Scientist: The surface our nanobody covers on this bacterial Trm112 family protein is a largely hydrophobic patch of helices and loops, with a few polar and charged side chains.

The target is: MGNQAPISEDLLNILRCPVGVHDKTKGDDPGRLRLVNNLWLVCDDSGYKYPIRDGIPVLLPEEGQKWKDVPESELPSVLPPESN

The starting nanobody is: EVQLVESGGGVVQPGGSLRLSCAASGFALSDYLMAWYRQAAGIERELIASINEYGGIAYVDSVKGRFTISRDNSENTMYLQMNSLRAEDTGLYYCARIDVPYGIRFYWGQGTLVTVSS

Backbone model:
């Protein structure tokens, strides 16, 4: 049974959303990320969401934008394959 | 080649101050997530402060208000100003570059020793 977190707590606490970091209306340290379902990094400041694929957080603006309009409760529990 | 060289460690009394430096070569320090870690004897390295490529700064609770991370891009150097030092701050201090987008990878310096002792 593999219950190991896909990313260490220390690393999670220092990574930031590449879009949310620029929103100064959200305080001194915008762009914080939450780990959701051991699979998604969610930025509450931007609404962007990023999958963790094979242990690698896909922290790219284009990836986050794809999921911005998907509510957190509707994020897939199994990542779709990347299209070519 | 990525190189990180820490300096500025030493022996200080409780309540004292030190400023650590991390000189980087082979890359522009401002383009990466950078961090200070420390390691006390018999303990795993622990994160204490970070500065990311966007200028965002984070501290662990035990050093907030006492330590200040900064960088000077013209010198390609990251700093840790440590004030109000305590015995529990004793340890070997490392700077690190942390790469994420292509796999999680750490690049470490060799460390600089800080001893807080009366």
């Amino acid at each position: 049974m593999g219950n190991q977190a896909p990313i260490s707590e220390d690393l999670l606490n220092i990574l930031r959303c590449p879009v949310g970091v620029h929103d100064k209306t959200k305080g001194d340290d915008p762009g914080r990320l939450r780990l959701v379902n051991n699979l998604w990094l969610v930025c509450d400041d931007s609404g962007y969401k990023y999958p963790i694929r094979d242990g690698i957080p896909v922290l790219l603006p284009e990836e986050g934008q794809k999921w911005k309009d998907v509510p957190e409760s509707e994020l897939p529990s199994v990542l779709p394959p990347e299209s070519n | 080649e990525v190189q990180l060289v820490e300096s500025g460690g030493g022996v200080v009394q409780p309540g004292g101050s030190l400023r650590l430096s991390c000189a980087a070569s082979g890359f522009a320090l401002s383009d990466y997530l950078m961090a200070w870690y420390r390691q006390a004897a018999g303990i795993e390295r622990e994160l204490i402060a970070s500065i990311n490529e966007y200028g965002g700064i984070a501290y662990v609770d035990s050093v907030k208000g006492r330590f200040t991370i900064s960088r000077d891009n013209s010198e390609n150097t990251m700093y840790l100003q440590m004030n109000s030092l305590r015995a529990e701050d004793t340890g070997l201090y490392y700077c690190a570059r942390i790469d994420v987008p292509y796999g999680i990878r750490f690049y470490w310096g060799q460390g600089t020793l800080v001893t807080v002792s009366s």

How do they meet?

Colleague: The binder's L33 in CDR1, framework L47 and S50 in CDR2 gather around the target's helical I14, with L47 also reaching D10. Binder Y54 in CDR2 lies against target P18, V21 and H22. In CDR3, V100 meets target L15 and P57, and I104 meets target L11. Numbering is sequential along each chain, not an antibody scheme. All structures are predicted, and each outcome compares computed interfaces rather than measurements. The best design so far serves as the template for each variant.

Scientist: What does I104Y do in CDR3?

Colleague: It is expected to hurt. Isoleucine rests against the target's L11, whereas the tyrosine variant cannot be placed reliably on the target. A large ring with a polar tip may fit this aliphatic spot poorly.

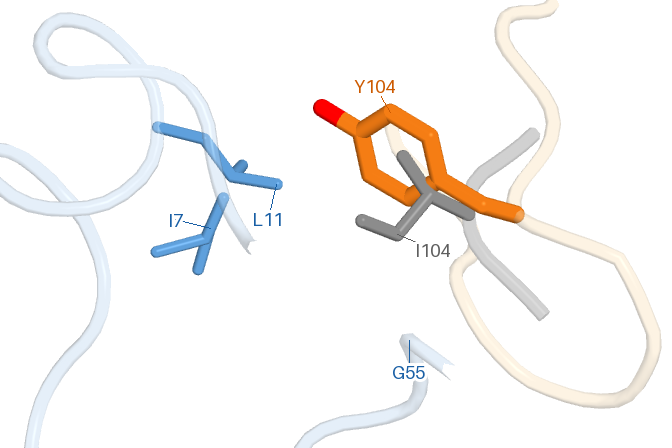
I104Y is overlaid on the template's pose, with the old side chain gray, the new one orange, and target I7, L11 and G55 blue. These views use one predicted model apiece and draw its polar contacts as dashes; only those that persist from model to model count as bonds in the text.

Scientist: And V100T, in the same loop?

Colleague: It scores level with the template, so valine stays. Threonine has a similar branched shape, with a hydroxyl replacing a methyl. It keeps the contact with target L15 and loses the one with P57, apparently at little cost.

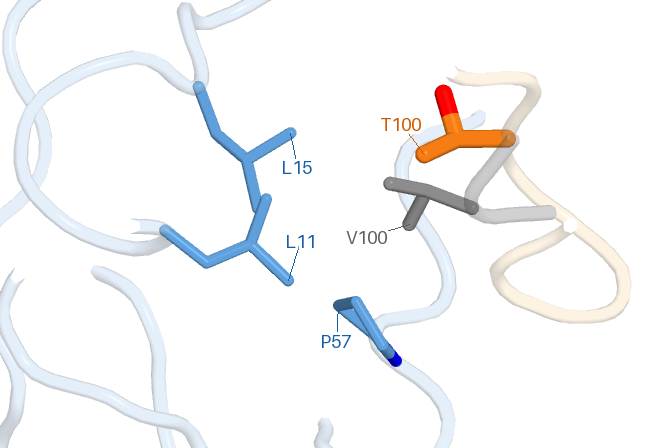
V100T is shown with target L11, L15 and P57.

Scientist: What about I104A?

Colleague: That variant scores below the template, and its pose is uncertain. Alanine is still nonpolar but is probably too short to reach the target's L11 as isoleucine does.

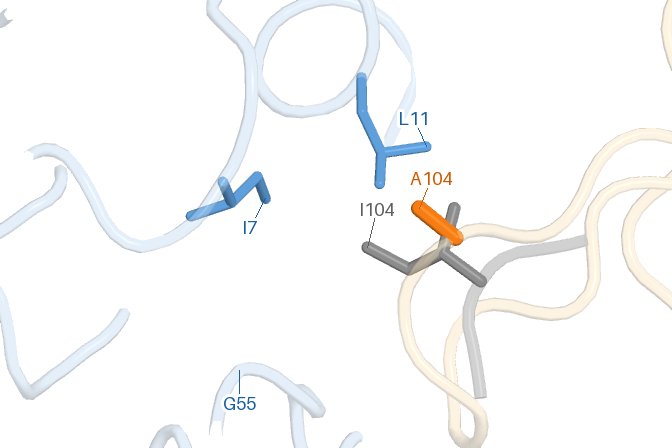
I104A appears beside target I7, L11 and G55.

Scientist: How do S50M and I57V fare together in CDR2?

Colleague: They are predicted to diminish binding. In the template, S50 sits against target I14 while I57 only grazes target D29; the variant has no dependable pose. Methionine may crowd I14, but the effects of the two mutations cannot be separated.

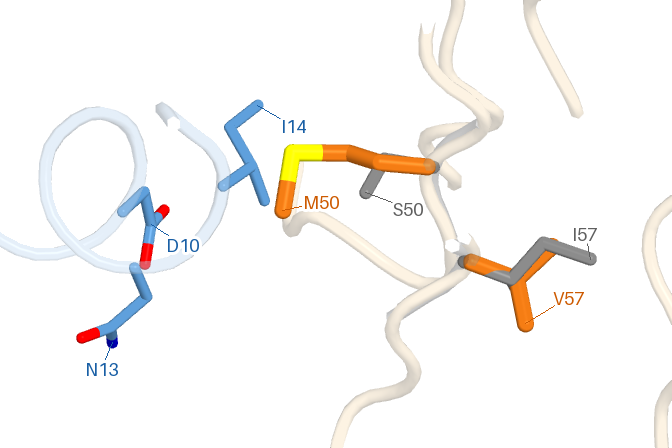
S50M and I57V are overlaid on the template's pose near target D10, N13 and I14.

Scientist: And S50T by itself?

Colleague: It is expected to reduce affinity, and the binder's placement becomes unclear. Threonine adds just a methyl group to serine, which suggests that the space beside the target's I14 leaves little room for a branch.

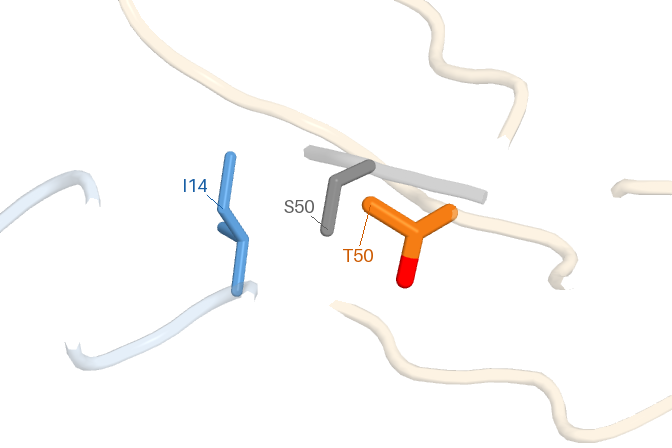
S50T is drawn next to target I14.

Scientist: What if L33G in CDR1 accompanies S50T?

Colleague: The pair scores below the template, with no trustworthy pose. Both original residues contact target I14. Glycine removes a hydrophobic side chain and may loosen the loop, but S50T is already unfavorable alone, so the share due to L33G is unknown.

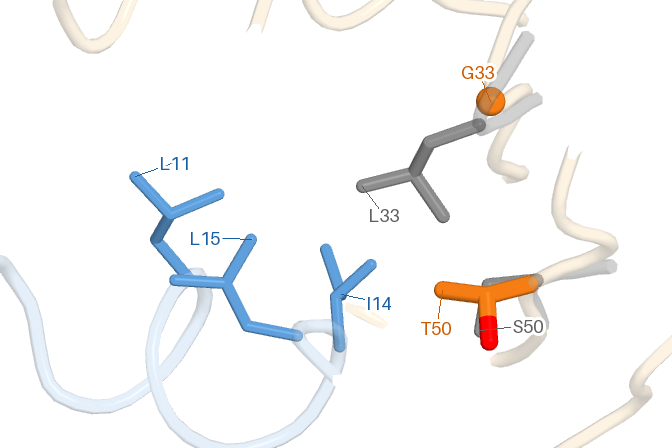
S50T and L33G are shown with target L11, I14 and L15.

Scientist: Back in CDR3, what comes of I104T?

Colleague: It is predicted to diminish binding, and the docking is uncertain. Threonine retains isoleucine's branching but is shorter and more polar. Taken with tyrosine and alanine, it suggests that the target's L11 prefers a medium-sized aliphatic partner.

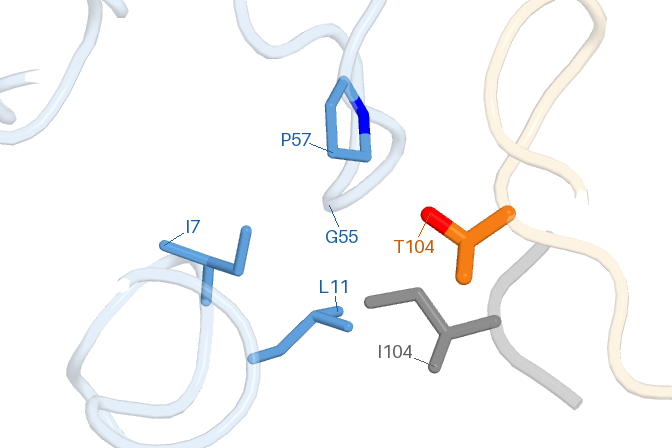
I104T appears with target I7, L11, G55 and P57.

Scientist: What about V100L with Y102L, both in CDR3?

Colleague: Together they are expected to hurt. The template's V100 nestles against target L15 and P57, and Y102 brushes target I56, but the variant settles into no clear pose. Leucine might be too long at 100, or the tyrosine might support the loop's shape.

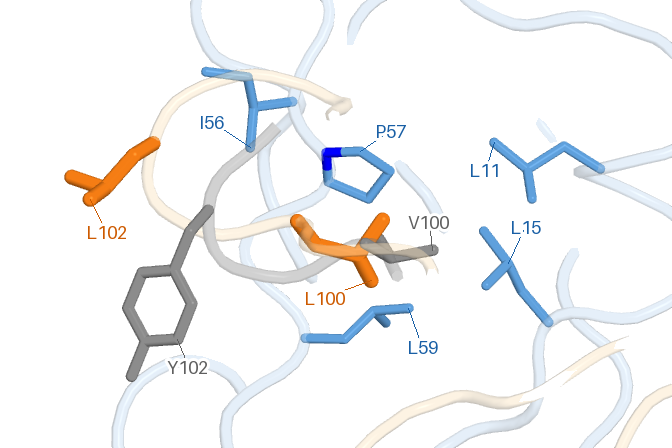
V100L and Y102L are drawn with target L11, L15, I56, P57 and L59.

Scientist: How does Y54K do in CDR2?

Colleague: It scores below the template. Tyrosine lays a broad ring against target P18, V21 and H22, while the lysine variant cannot be positioned with confidence. A flexible, charged chain is probably a poor substitute for that flat surface.

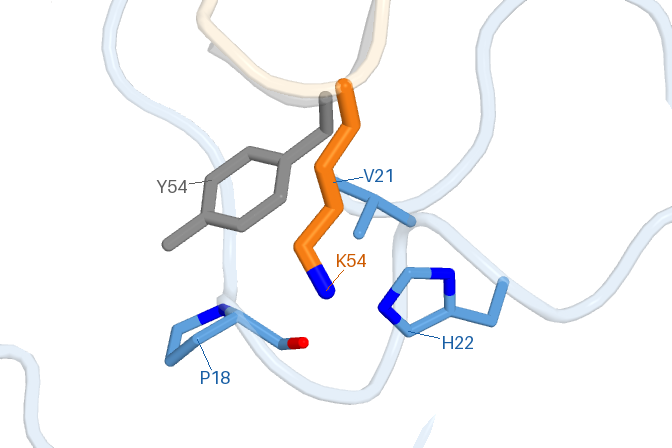
Y54K is overlaid on the template's pose beside target P18, V21 and H22.

Scientist: And Y54R?

Colleague: Arginine is also expected to reduce affinity, again leaving the pose unresolved. Its tip is flat but positively charged, so the patch around the target's V21 seems to favor an uncharged ring.

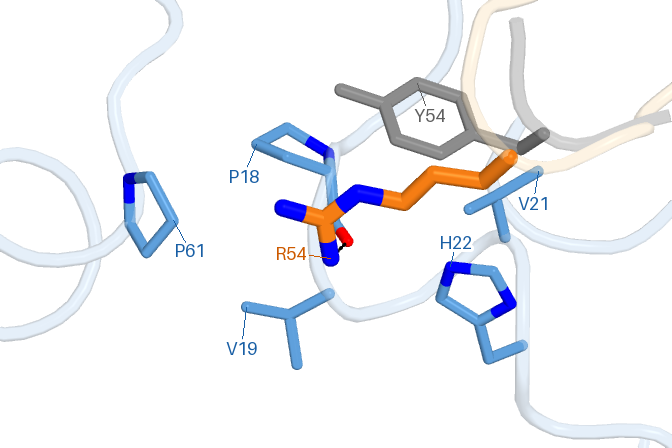
Y54R is shown with target P18, V19, V21, H22 and P61.

Scientist: What happens with I57L in CDR2 plus I98T in CDR3?

Colleague: That combination is expected to hurt. Binder I57 only skims target D29, and I98 makes glancing contact with target L11 and I14, yet the variant has no reliable placement. Such light contacts do not explain the result, and the starting design remains the template.

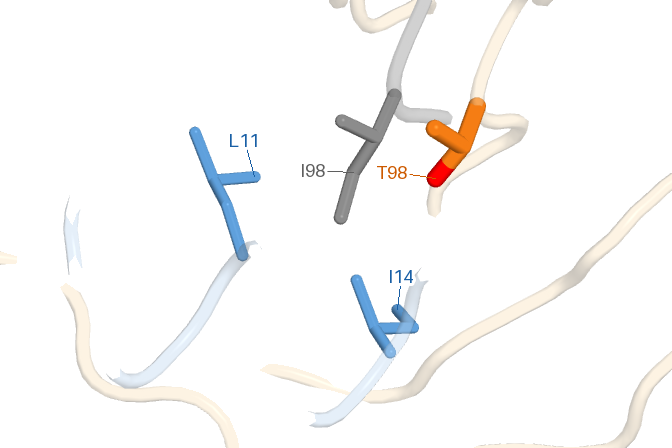
I98T is drawn beside target L11 and I14.

Scientist: What does A58W do in CDR2?

Colleague: It is predicted to boost binding greatly, and this variant becomes the template. Alanine scarcely reaches target N13, I14 and R16, whereas tryptophan presses against N13 and I14. Its large ring probably covers helix surface that a methyl group leaves open, extending the binder's cluster around I14.

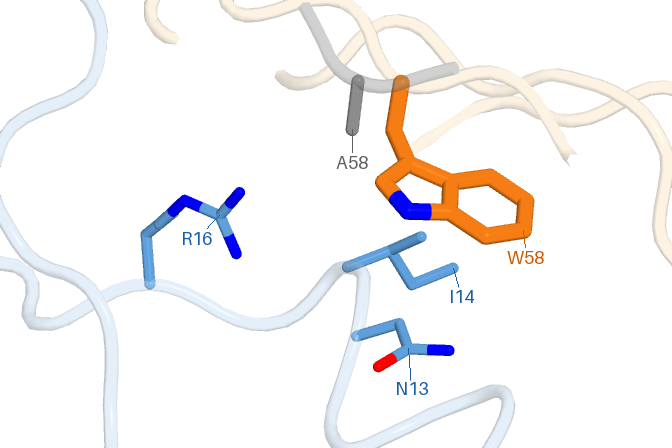
A58W appears with target N13, I14 and R16.

Scientist: From that template, what about W58S?

Colleague: It scores below the template, so tryptophan is kept. Serine gives up the contact with target N13 and only brushes I14. Like alanine, it appears too small to cover this part of the helix.

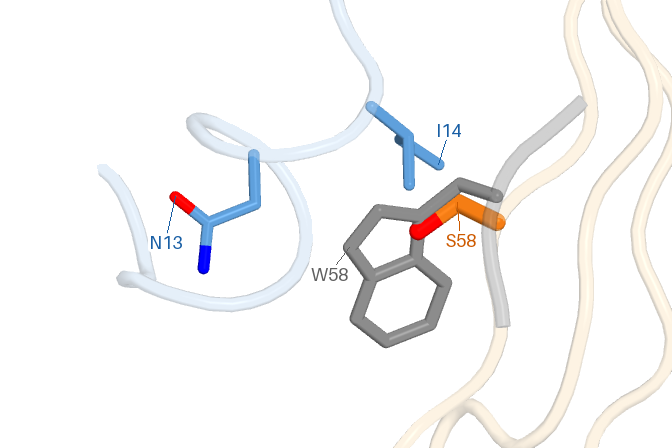
W58S is shown beside target N13 and I14.

Scientist: And S50G?

Colleague: It is expected to reduce affinity sharply. Serine rests on the target's I14, while glycine makes no lasting contact with the target. It may leave a gap or make the backbone too flexible. Since threonine is unfavorable as well, the size tolerance here looks narrow.

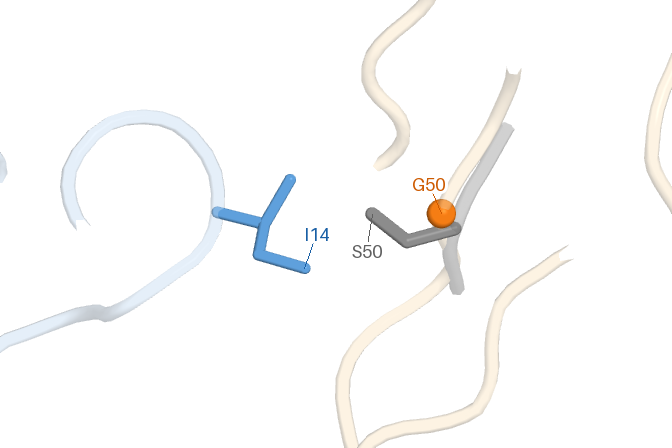
S50G is drawn with target I14.

Scientist: How does Y54W fare?

Colleague: It is expected to help, and it joins W58 in the template. In the preceding template, tyrosine contacts target V21 and H22 but no longer P18. Tryptophan keeps those contacts and takes in P18 too. A wider uncharged ring plausibly spans the patch better, consistent with the results for lysine and arginine.

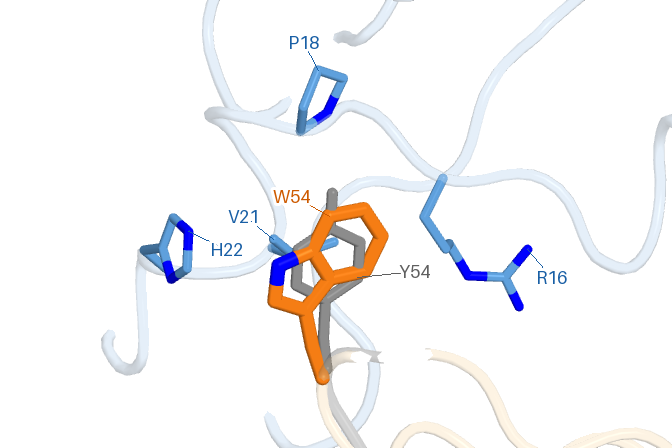
Y54W appears with target R16, P18, V21 and H22.

Scientist: What about P101N with Y102R in CDR3?

Colleague: Predicted binding is essentially unchanged, and neither mutation is carried forward. In this template, P101 and Y102 both lean on target L60. Asparagine only grazes target L59 and L60, and arginine just reaches I56. The contacts do not explain why lighter packing costs so little.

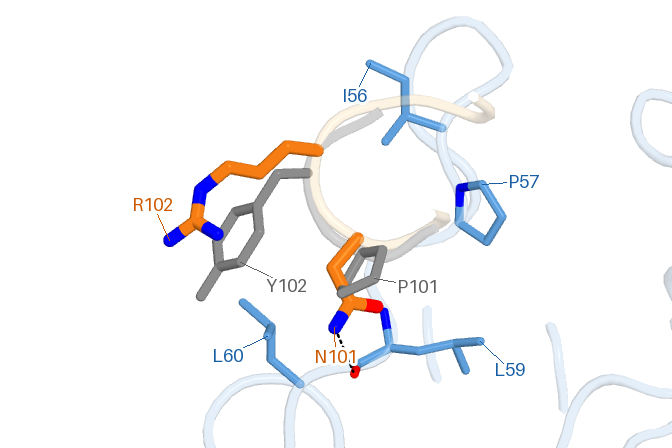
P101N and Y102R are shown with target I56, P57, L59 and L60.

Scientist: And G56T in CDR2 with P101L in CDR3?

Colleague: The pair is expected to enhance affinity, and both enter the template. Threonine lies against target R16, where glycine has no stable contact. Leucine keeps proline's contact with target L60 and adds L59, although the binder's Y102 loses its hold on L60. Leucine against leucines is a natural hydrophobic match, but either mutation, or both, could supply the gain.

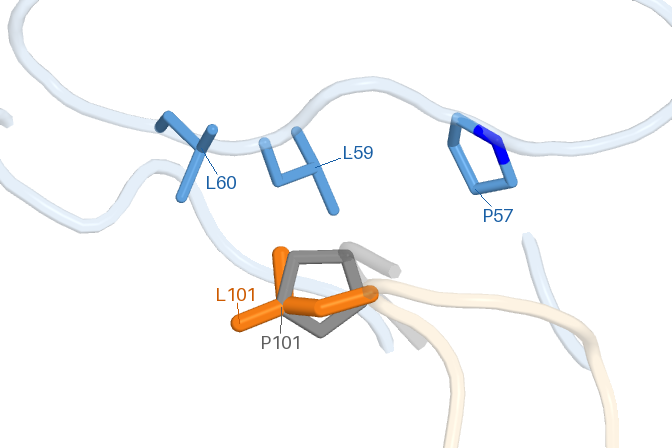
P101L is drawn beside target P57, L59 and L60.

Scientist: What do S50F and W54L do together in CDR2?

Colleague: They score far below the template, leaving no credible pose. Phenylalanine may overfill serine's place beside target I14, and leucine may cover target P18, V21 and H22 less fully than tryptophan. The loss cannot be assigned to either alone.

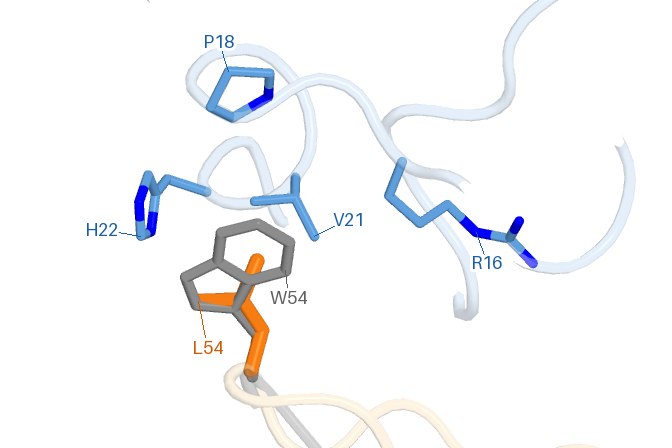
W54L appears with target R16, P18, V21 and H22.

Scientist: Which design comes out best overall?

Colleague: The one carrying Y54W, G56T, A58W and P101L. It scores far above the start, and its interface is predicted with confidence, though whether it really binds is unknown.

Its sequence is: EVQLVESGGGVVQPGGSLRLSCAASGFALSDYLMAWYRQAAGIERELIASINEWGTIWYVDSVKGRFTISRDNSENTMYLQMNSLRAEDTGLYYCARIDVLYGIRFYWGQGTLVTVSS

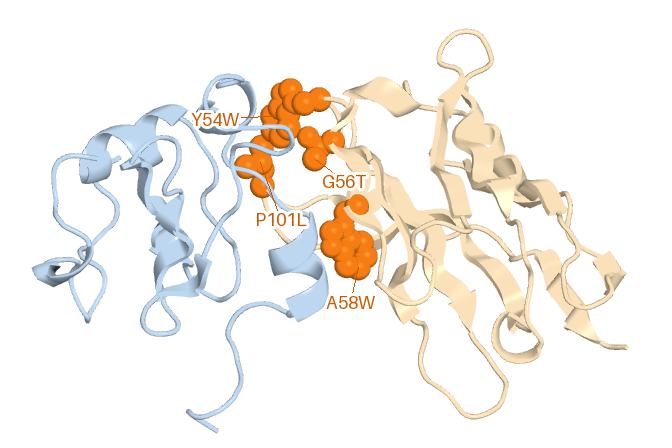
The whole final complex shows the target in pale blue and the binder in pale orange, with side chains that differ from the start as orange spheres.

Scientist: So what does this target want from a binder?

Colleague: The predictions favor close, mostly hydrophobic packing. The target's I14 is the hub, surrounded by the binder's L33, L47, S50 and W58. Position 58 benefits from a large ring that also covers target N13, the clearest gain from a single mutation, while position 50 favors serine over both glycine and threonine. Position 54 does best with a broad aromatic against target P18, V21 and H22.

In CDR3, the favored side chains are aliphatic: V100 against target L15 and P57, L101 against L59 and L60, and I104 against L11 and P57. Threonine is tolerated at 100, and L101 is supported only in combination with T56, which meets target R16.

The predictions argue against positive charge at binder position 54, small residues at 58, removing or enlarging the side chain at 50, and making 104 shorter, more polar or aromatic.